# A two-helix minibinder against a DUF4154 domain-containing protein

The binder covers a largely nonpolar surface on a DUF4154 domain-containing protein from Pseudomonadota. Two helical stretches of the target meet strand residues there, with lysine-bearing loops and polar side chains nearby. Nothing here comes from an assay: the structures and all effects on binding are a model's predictions.

Target sequence: MQRKYTLGMLSLLSLVAFQANALAATSNQEMAAIAKIISLSKNIPAGDATFSVVYDPNSAESKADLESLKGLIGAGYKAPKHNFKLEEIPVSNIGSVSSKIIFMTEGLSAGDQAKALDKGVANQALTVTTSIPYVQSGNCVLGVDVGDNVNILMNGASYAKSKLDFDAAFKFMIKEI

Starting binder, 63 residues: QNESDVEKAWEMFDKFAEALEEAIEEAAENGDGDEDEEIEELREIFQKIFLTFLKEFAKLQEQ

Computed backbone of the complex, before any changes:
């Protein structure tokens, strides 16, 4: 009887360990949605475009999201109008960013989110994330979550500050908050 | 995954999105008092098709 319960508990621990290894990270579908949304931008010239990924080196969640973006973009990501080239930006280096695309990884503090948004505003760059709470708090313009449904949120105040310009089709893809 | 197939998939989606945008503009232009509901129904259809396309496109990228 004891050995039966021990084997059952080991099975449950294996399931928990497997679930614990499934870190929150940007999915293929979320990247594809972000790429399509960026194709609607009037601010970002066609062709090669830098995709700046802002991360916190002290956050395991943030580093995992960065690694997912590195896997998805690789040496270049072919999007509808752009070829994205990944740029890794530790948040301490946010001041060096000159790109029109600023992706905020999971696991950033509210203060670091605000720094990345301020840079986006200064550069008239799109700030984008797969962490919906960043958008709900007004620290990021665009949030994409793809699960059973496509959920694309835009913060209206942050959008206005960033002085972005998108094709009319953009309004069908987003929910403004 | 063949890079040409990926580019063709995006081009097909873009043509669909353009056609849907035109339908939404026609619904808004006809402005008979039901245009908000009609536009929202078209948006919902677009989002479901977009989700289906994203899922299939992601499968192609993984090959």
């Amino acid at each position: 009887m004891q050995r039966k319960y021990t084997l059952g508990m080991l099975s449950l621990l294996s399931l928990v360990a497997f679930q614990a290894n499934a870190l929150a990270a940007t999915s293929n579908q979320e990247m594809a949605a972000i790429a399509k949304i960026i194709s609607l931008s009037k601010n970002i010239p066609a062709g090669d475009a830098t995709f700046s990924v802002v991360y916190d080196p002290n956050s395991a969640e943030s580093k995992a999201d960065l690694e997912s973006l590195k896997g998805l973009i690789g040496a270049g990501y072919k999007a509808p109008k752009h070829n994205f080239k990944l740029e890794e930006i530790p948040v301490s280096n946010i001041g060096s960013v000159s790109s029109k695309i600023i992706f905020m990884t999971e696991g950033l503090s509210a203060g670091d989110q605000a720094k990345a948004l301020d840079k986006g505003v200064a550069n008239q760059a799109l700030t984008v994330t797969t962490s919906i709470p960043y958008v709900q708090s007004g620290n990021c313009v665009l949030g994409v979550d793809v699960g059973d449904n496509v959920n694309i949120l835009m913060n209206g105040a942050s959008y206005a500050k960033s002085k972005l310009d998108f094709d009319a089709a953009f309004k069908f893809m987003i929910k403004e908050i | 995954q063949n890079e040409s197939d990926v580019e063709k998939a995006w081009e097909m989606f873009d043509k669909f999105a353009e056609a849907l945008e035109e339908a939404i503009e026609e619904a808004a232009e006809n402005g008979d008092g039901d245009e908000d509901e009609e536009i929202e129904e078209l948006r919902e259809i677009f989002q479901k098709i977009f989700l289906t396309f994203l899922k299939e496109f992601a499968k192609l990228q993984e090959q």

At the outset, the binder's first helix lays W10, F13 and D14 against target K36, reaches target K78 with E3 and E7, and meets target F172 with E21 and I24. Along the second helix, F46 and F50 cover target M173, L51 meets target V150, and L54, F57 and A58 follow the target helix bearing N28, Q29, A32 and A33. Each round makes one or more swaps in the binder and compares the result with the parent sequence, the best design up to that point.

Round 1. L20I, E21M and R43K together are predicted to improve binding. Binder position 20 makes no lasting contact with the target in either form. M21 keeps the glutamate's contact with target F172 and adds A169, while K43 only grazes F172 and lacks the arginine's hydrogen bond to the backbone of target I174. Trading a charge for methionine plausibly suits this nonpolar patch, though no swap is tested alone. All three enter the parent sequence.

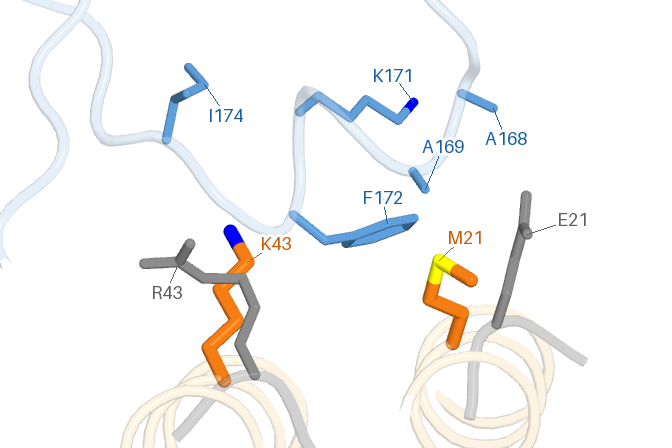
E21M and R43K near target A168, A169, K171, F172 and I174, with old side chains gray, new ones orange and target residues blue. Each close-up shows one of several predicted models, with close polar atoms joined by dashes; only those that persist from model to model count as bonds in the text.

Round 2. F16R leaves predicted binding about where it was. Neither phenylalanine nor arginine at this position of the first helix holds a contact with the target, which probably explains why so large a change in chemistry is tolerated. The parent sequence keeps F16.

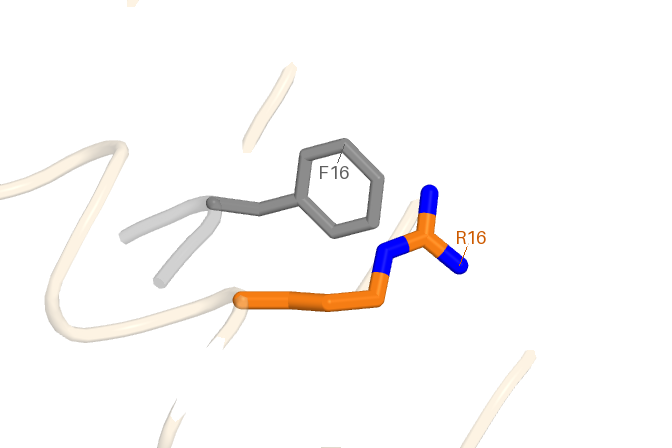
F16R, with no target residue close enough to be drawn.

Round 3. With F46V, the design is less likely to bind, by the model. Binder F46 lies against target M173, a flexible, nonpolar partner for an aromatic ring. The variant cannot be placed reliably, so its contacts are unknown, but valine may be too short to span the gap. F46 stays.

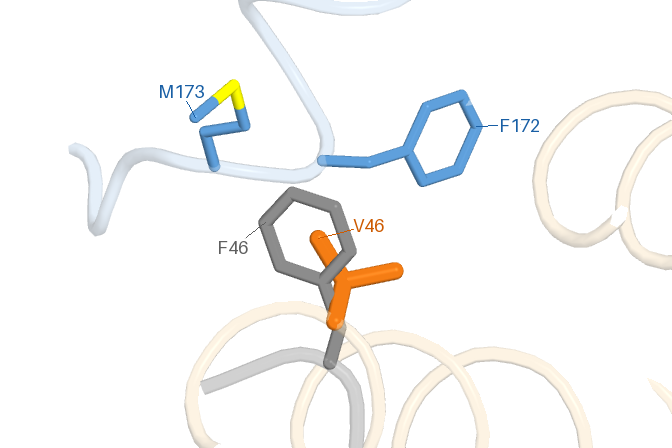
F46V beside target F172 and M173.

Round 4. L54V makes no appreciable difference to predicted binding. The leucine touches target A32, A33 and V150; the valine keeps A33 and V150, gives up A32, and picks up Q29 and V146. One set of mostly nonpolar contacts seems to substitute for another, and the swap is not kept.

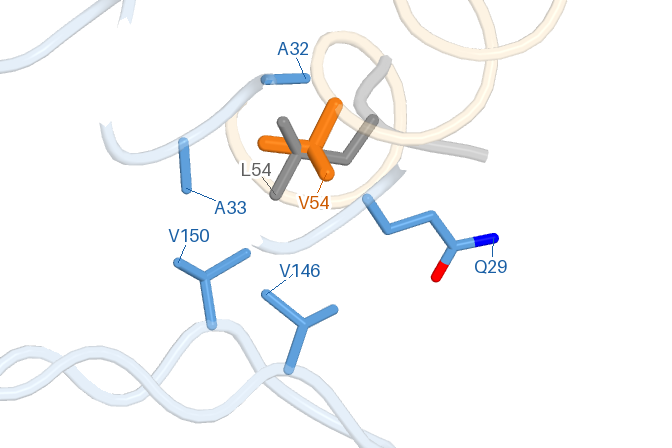
L54V among target Q29, A32, A33, V146 and V150.

Round 5. The F13L variant is about as likely to bind as the parent sequence, by the model. Both side chains rest against target K36, whose hydrocarbon stem can apparently pair with leucine as well as with a ring. Elsewhere, binder W10 gains target A35 and A79, while F50 loses target I152. F13 remains.

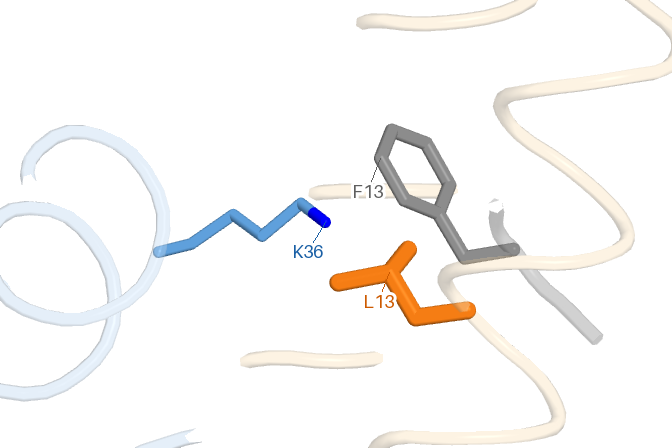
F13L next to target K36.

Round 6. For E3Y, the model predicts essentially unchanged binding. Tyrosine lies along target K78, as the glutamate does. A negative charge near the start of the binder therefore seems dispensable, even beside a lysine. The parent sequence retains E3.

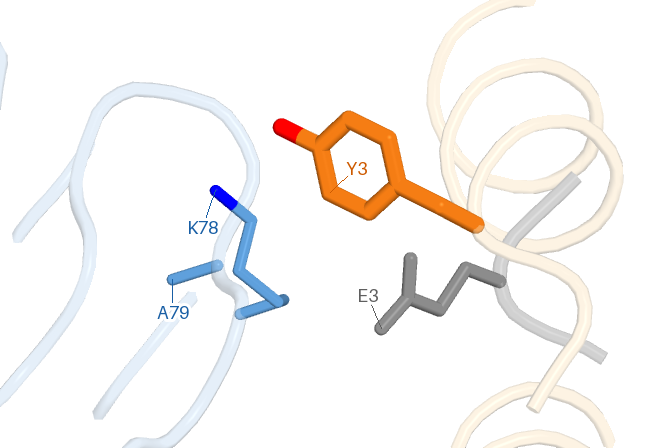
E3Y near target K78 and A79.

Round 7. Combining F13Y, L54M and F57V gives a design that is more likely to bind, by the model. Y13 stays against target K36. M54 keeps target A33 and trades A32 and V150 for Q29 and V146, while V57 only brushes target A32, where the phenylalanine sat firmly. Binder K55 now meets target Q29, and Q61 forms a hydrogen bond to target Y77. Less bulk at 57 may let the end of the helix settle differently, but the credit cannot be divided. All three swaps carry forward.

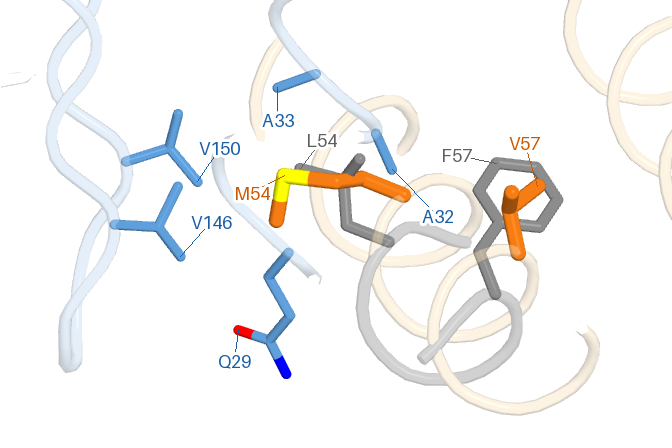
L54M and F57V with target Q29, A32, A33, V146 and V150.

Round 8. I24R is predicted to impair binding severely. Arginine still reaches target F172, just as isoleucine does, so the contacts alone do not explain the drop. A long, charged side chain may be a poorer cover for the ring than a compact, nonpolar one. I24 is retained.

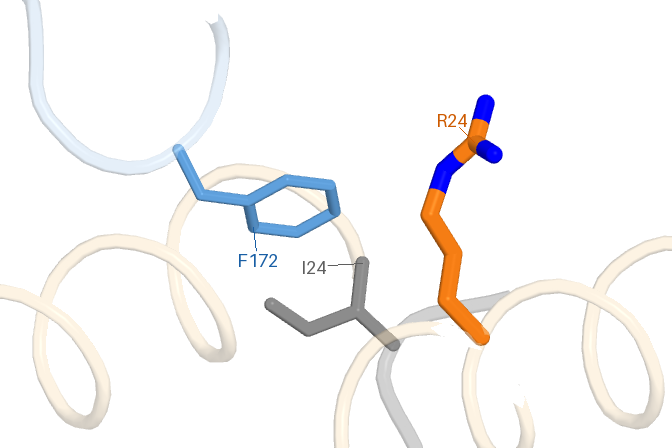
I24R beside target F172.

Round 9. M21W, M54Y and V57F make the design far less likely to bind, by the model. In the parent sequence, M21 meets target A169 and F172, M54 meets Q29, A33 and V146, and V57 skims A32. No dependable arrangement emerges for the variant. Crowding by the new rings is a reasonable guess, although F57 was accommodated in earlier designs and no single swap can be blamed. The set is discarded.

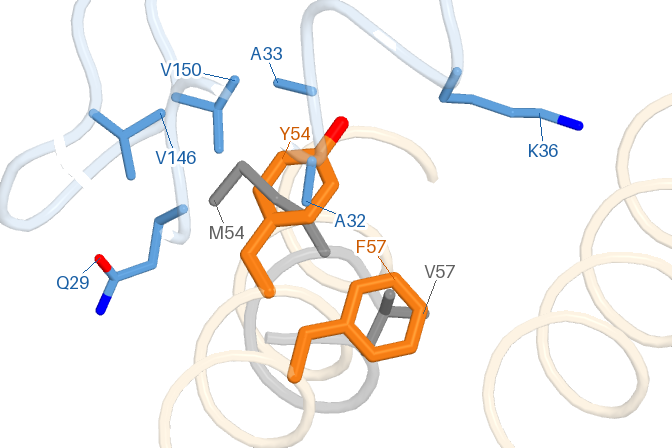
M54Y and V57F with target Q29, A32, A33, K36, V146 and V150.

Round 10. I24M is predicted to impair binding. Methionine preserves both the nonpolar character and the contact with target F172. Taken with the larger loss for arginine, this suggests that shape matters as well as charge: branched isoleucine may fit the ring, or support the binder's own fold, better than a long, flexible chain. I24 stays again.

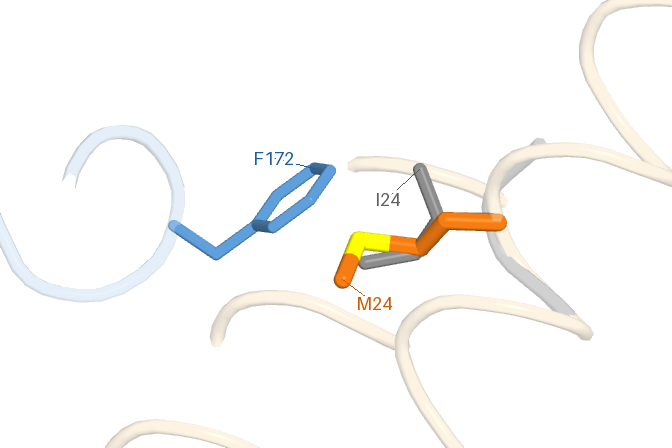
I24M beside target F172.

Round 11. The model predicts that F50Y, V57K and E62N together greatly impair binding. Binder F50 normally sits amid target A33, K36, I152 and M173, V57 lies at the edge of A32, and E62 forms a hydrogen bond to N28. The variant's position on the target is uncertain. Burying a tyrosine hydroxyl in mostly nonpolar surroundings could be costly, but the new lysine or the loss of the glutamate could also contribute. None is adopted.

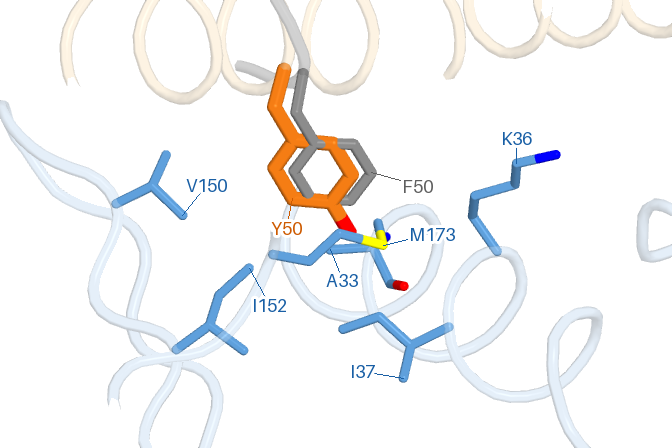
F50Y, with the variant laid onto the earlier design's pose, among target A33, K36, I37, V150, I152 and M173.

Round 12. A58Y leaves the design much less likely to bind, by the model. The alanine lies close against target N28 and Q29, with a backbone hydrogen bond to N28. The model finds no convincing placement for the tyrosine variant, presumably because so close an approach leaves no room for a ring. A58 is kept.

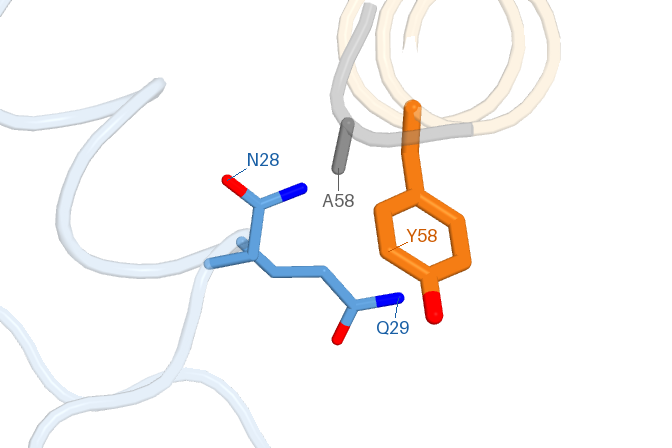
A58Y next to target N28 and Q29.

Round 13. M21N, F50Y and A58V are together predicted to impair binding sharply. They put a polar amide where methionine covers target A169 and F172, a hydroxyl on the ring beside target I152 and M173, and a branched side chain at the close approach to target N28 and Q29. Any of these could be unfavorable, and without a trustworthy complex they cannot be told apart. The parent sequence is unchanged.

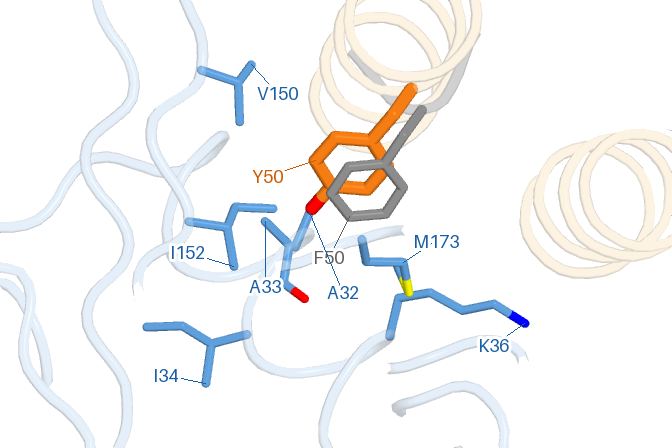
F50Y, with the variant laid onto the earlier design's pose, among target A32, A33, I34, K36, V150, I152 and M173.

Round 14. With L51F, the design is more likely to bind, by the model. Phenylalanine keeps the leucine's contact with target V150, and its broader face may cover that nonpolar strand residue more fully. Elsewhere, binder M21 gains target A168 and V57 closes on target A32, hinting at a small adjustment across the interface. F51 joins the parent sequence.

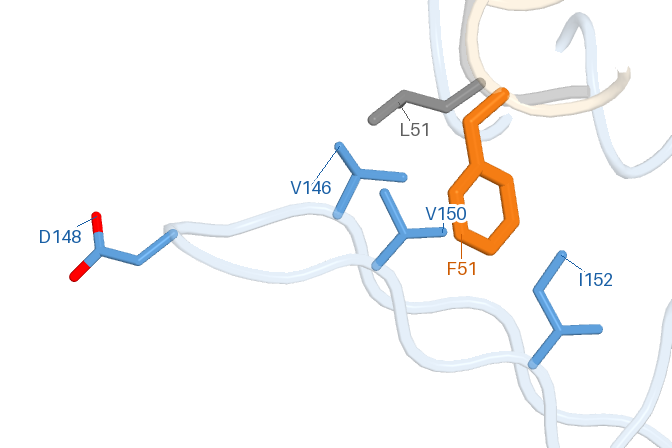
L51F near target V146, D148, V150 and I152.

Round 15. W10S is predicted to impair binding heavily. The tryptophan rests against target K36 and P80, where its wide ring can cover both a lysine stem and a proline. Serine offers almost none of that surface, which is probably why the variant has no well-defined position on the target. W10 remains.

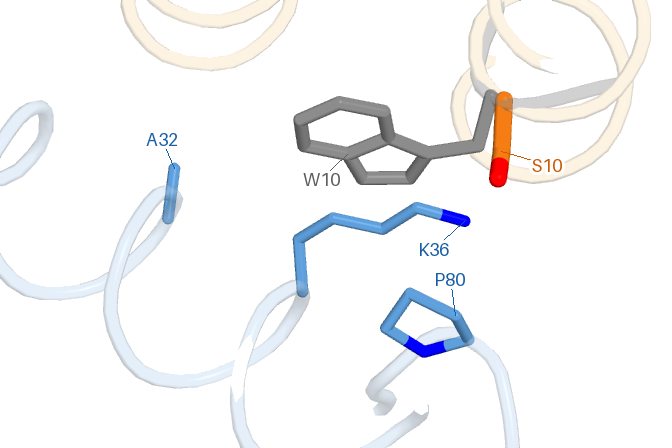
W10S, with the variant laid onto the earlier design's pose, near target A32, K36 and P80.

Round 16. By the model, A58M makes binding far less likely. Methionine still touches target N28 and Q29, and binder F46 gains target A169, but Y13 loses target M173, V57 loses target A32, and the hydrogen bond from Q61 to target Y77 disappears. As with tyrosine, extra bulk at 58 seems to disturb the seating of the helix. The alanine stays.

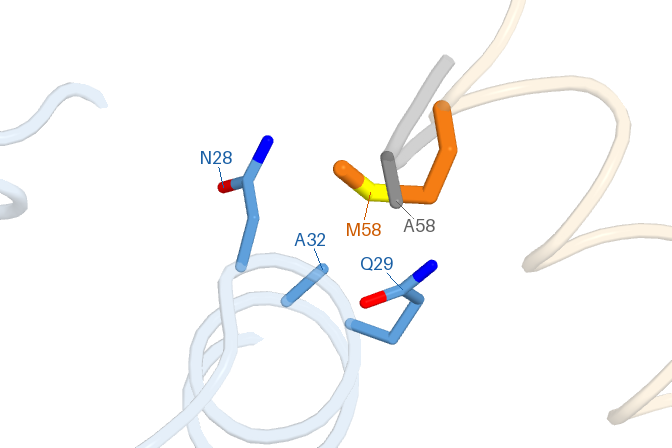
A58M beside target N28, Q29 and A32.

Round 17. F46W, F50M and V57K together are predicted to impair binding markedly. In the parent sequence, F46 covers target F172 and M173, F50 meets A33, K36, I152 and M173, and V57 touches A32. The variant yields no reliable complex. Reshaping both rings around M173 may spoil the center of the interface, though a charge beside A32 is another possible cause. The swaps are dropped.

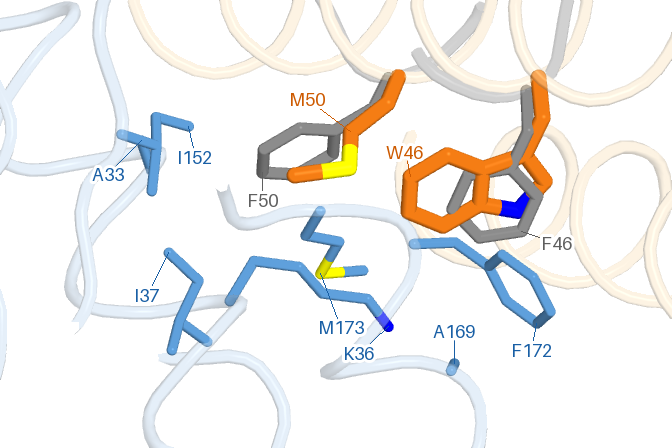
F50M and F46W, with the variant laid onto the earlier design's pose, among target A33, K36, I37, I152, A169, F172 and M173.

Round 18. A design carrying E3D, F50L and E62N is much less likely to bind, by the model. D3 sits more firmly against target K78 than the glutamate does. However, L50 keeps only target M173, losing A33, K36 and I152, and N62 lets go of target N28. New hydrogen bonds from binder Q47 and Q61 to the target backbone do not compensate. An underfilled site at 50 is a likely contributor, though that swap is not isolated. The parent sequence stands.

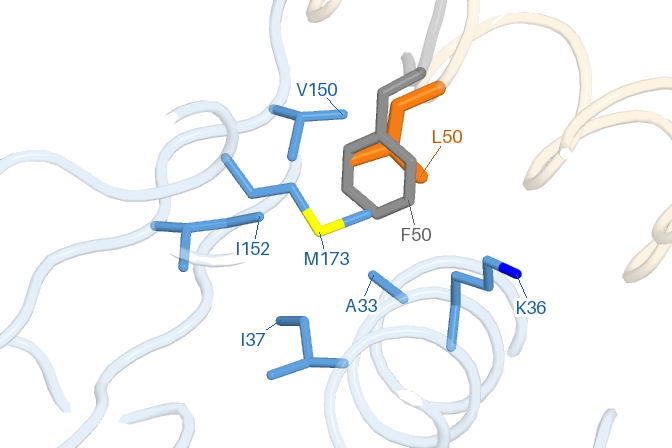
F50L among target A33, K36, I37, V150, I152 and M173.

Round 19. M54V is predicted to improve binding. Valine keeps target Q29 and A33 and gives up V146. Binder F51 now reaches target V146 and D148, and F50 gains target V150, although V57 loses target A32. The shorter side chain may leave room for the neighboring rings to settle. Valine brought no benefit in round 4, when it replaced leucine and position 51 was also leucine, so its value seems to depend on context. V54 is carried forward.

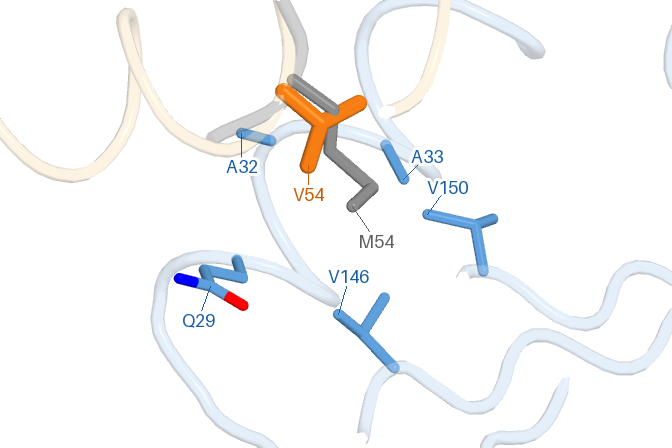
M54V with target Q29, A32, A33, V146 and V150.

The best design overall carries F13Y, L20I, E21M, R43K, L51F, L54V and F57V. The model is confident of its interface and finds it far more likely to bind than the starting design.

Final sequence: QNESDVEKAWEMYDKFAEAIMEAIEEAAENGDGDEDEEIEELKEIFQKIFFTFVKEVAKLQEQ

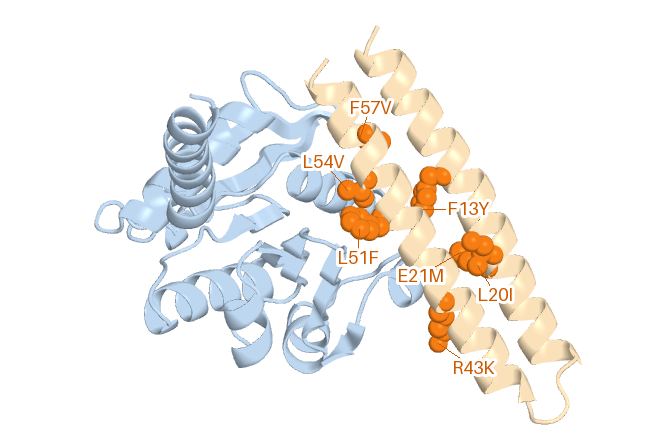
The whole final complex, with the target pale blue, the binder pale orange and the side chains that differ from the start shown as orange spheres.

Against this target, the predictions favor an aromatic core on the binder's second helix: F46 over target A169, F172 and M173, F50 amid target A33, K36, V150, I152 and M173, and F51 against target V146 and V150. Every design that replaces F50 fares much worse, though each also carries other swaps. On the first helix, the model favors a large ring at 10 against target K36 and P80, and compact, branched isoleucine at 24 against target F172. Methionine at 21 appears to suit target A168, A169 and F172, with support only from combined swaps.

Where the binder follows the target helix from N28 to A33, the predictions favor small side chains: alanine at 58 and, with F51 present, valine at 54. Polar contacts border the core, with binder E3 and D14 pairing with target K78 and K36, and Q47, Q61 and E62 forming hydrogen bonds to target Y77, N28 and the F172 backbone through Q61, E62 and Q47 respectively. Positions 3, 13 and 16 tolerate the single swaps tried. The changes to avoid, by the model, are shrinking the rings at 10 or 46, putting a long or charged side chain at 24, and adding bulk at 58.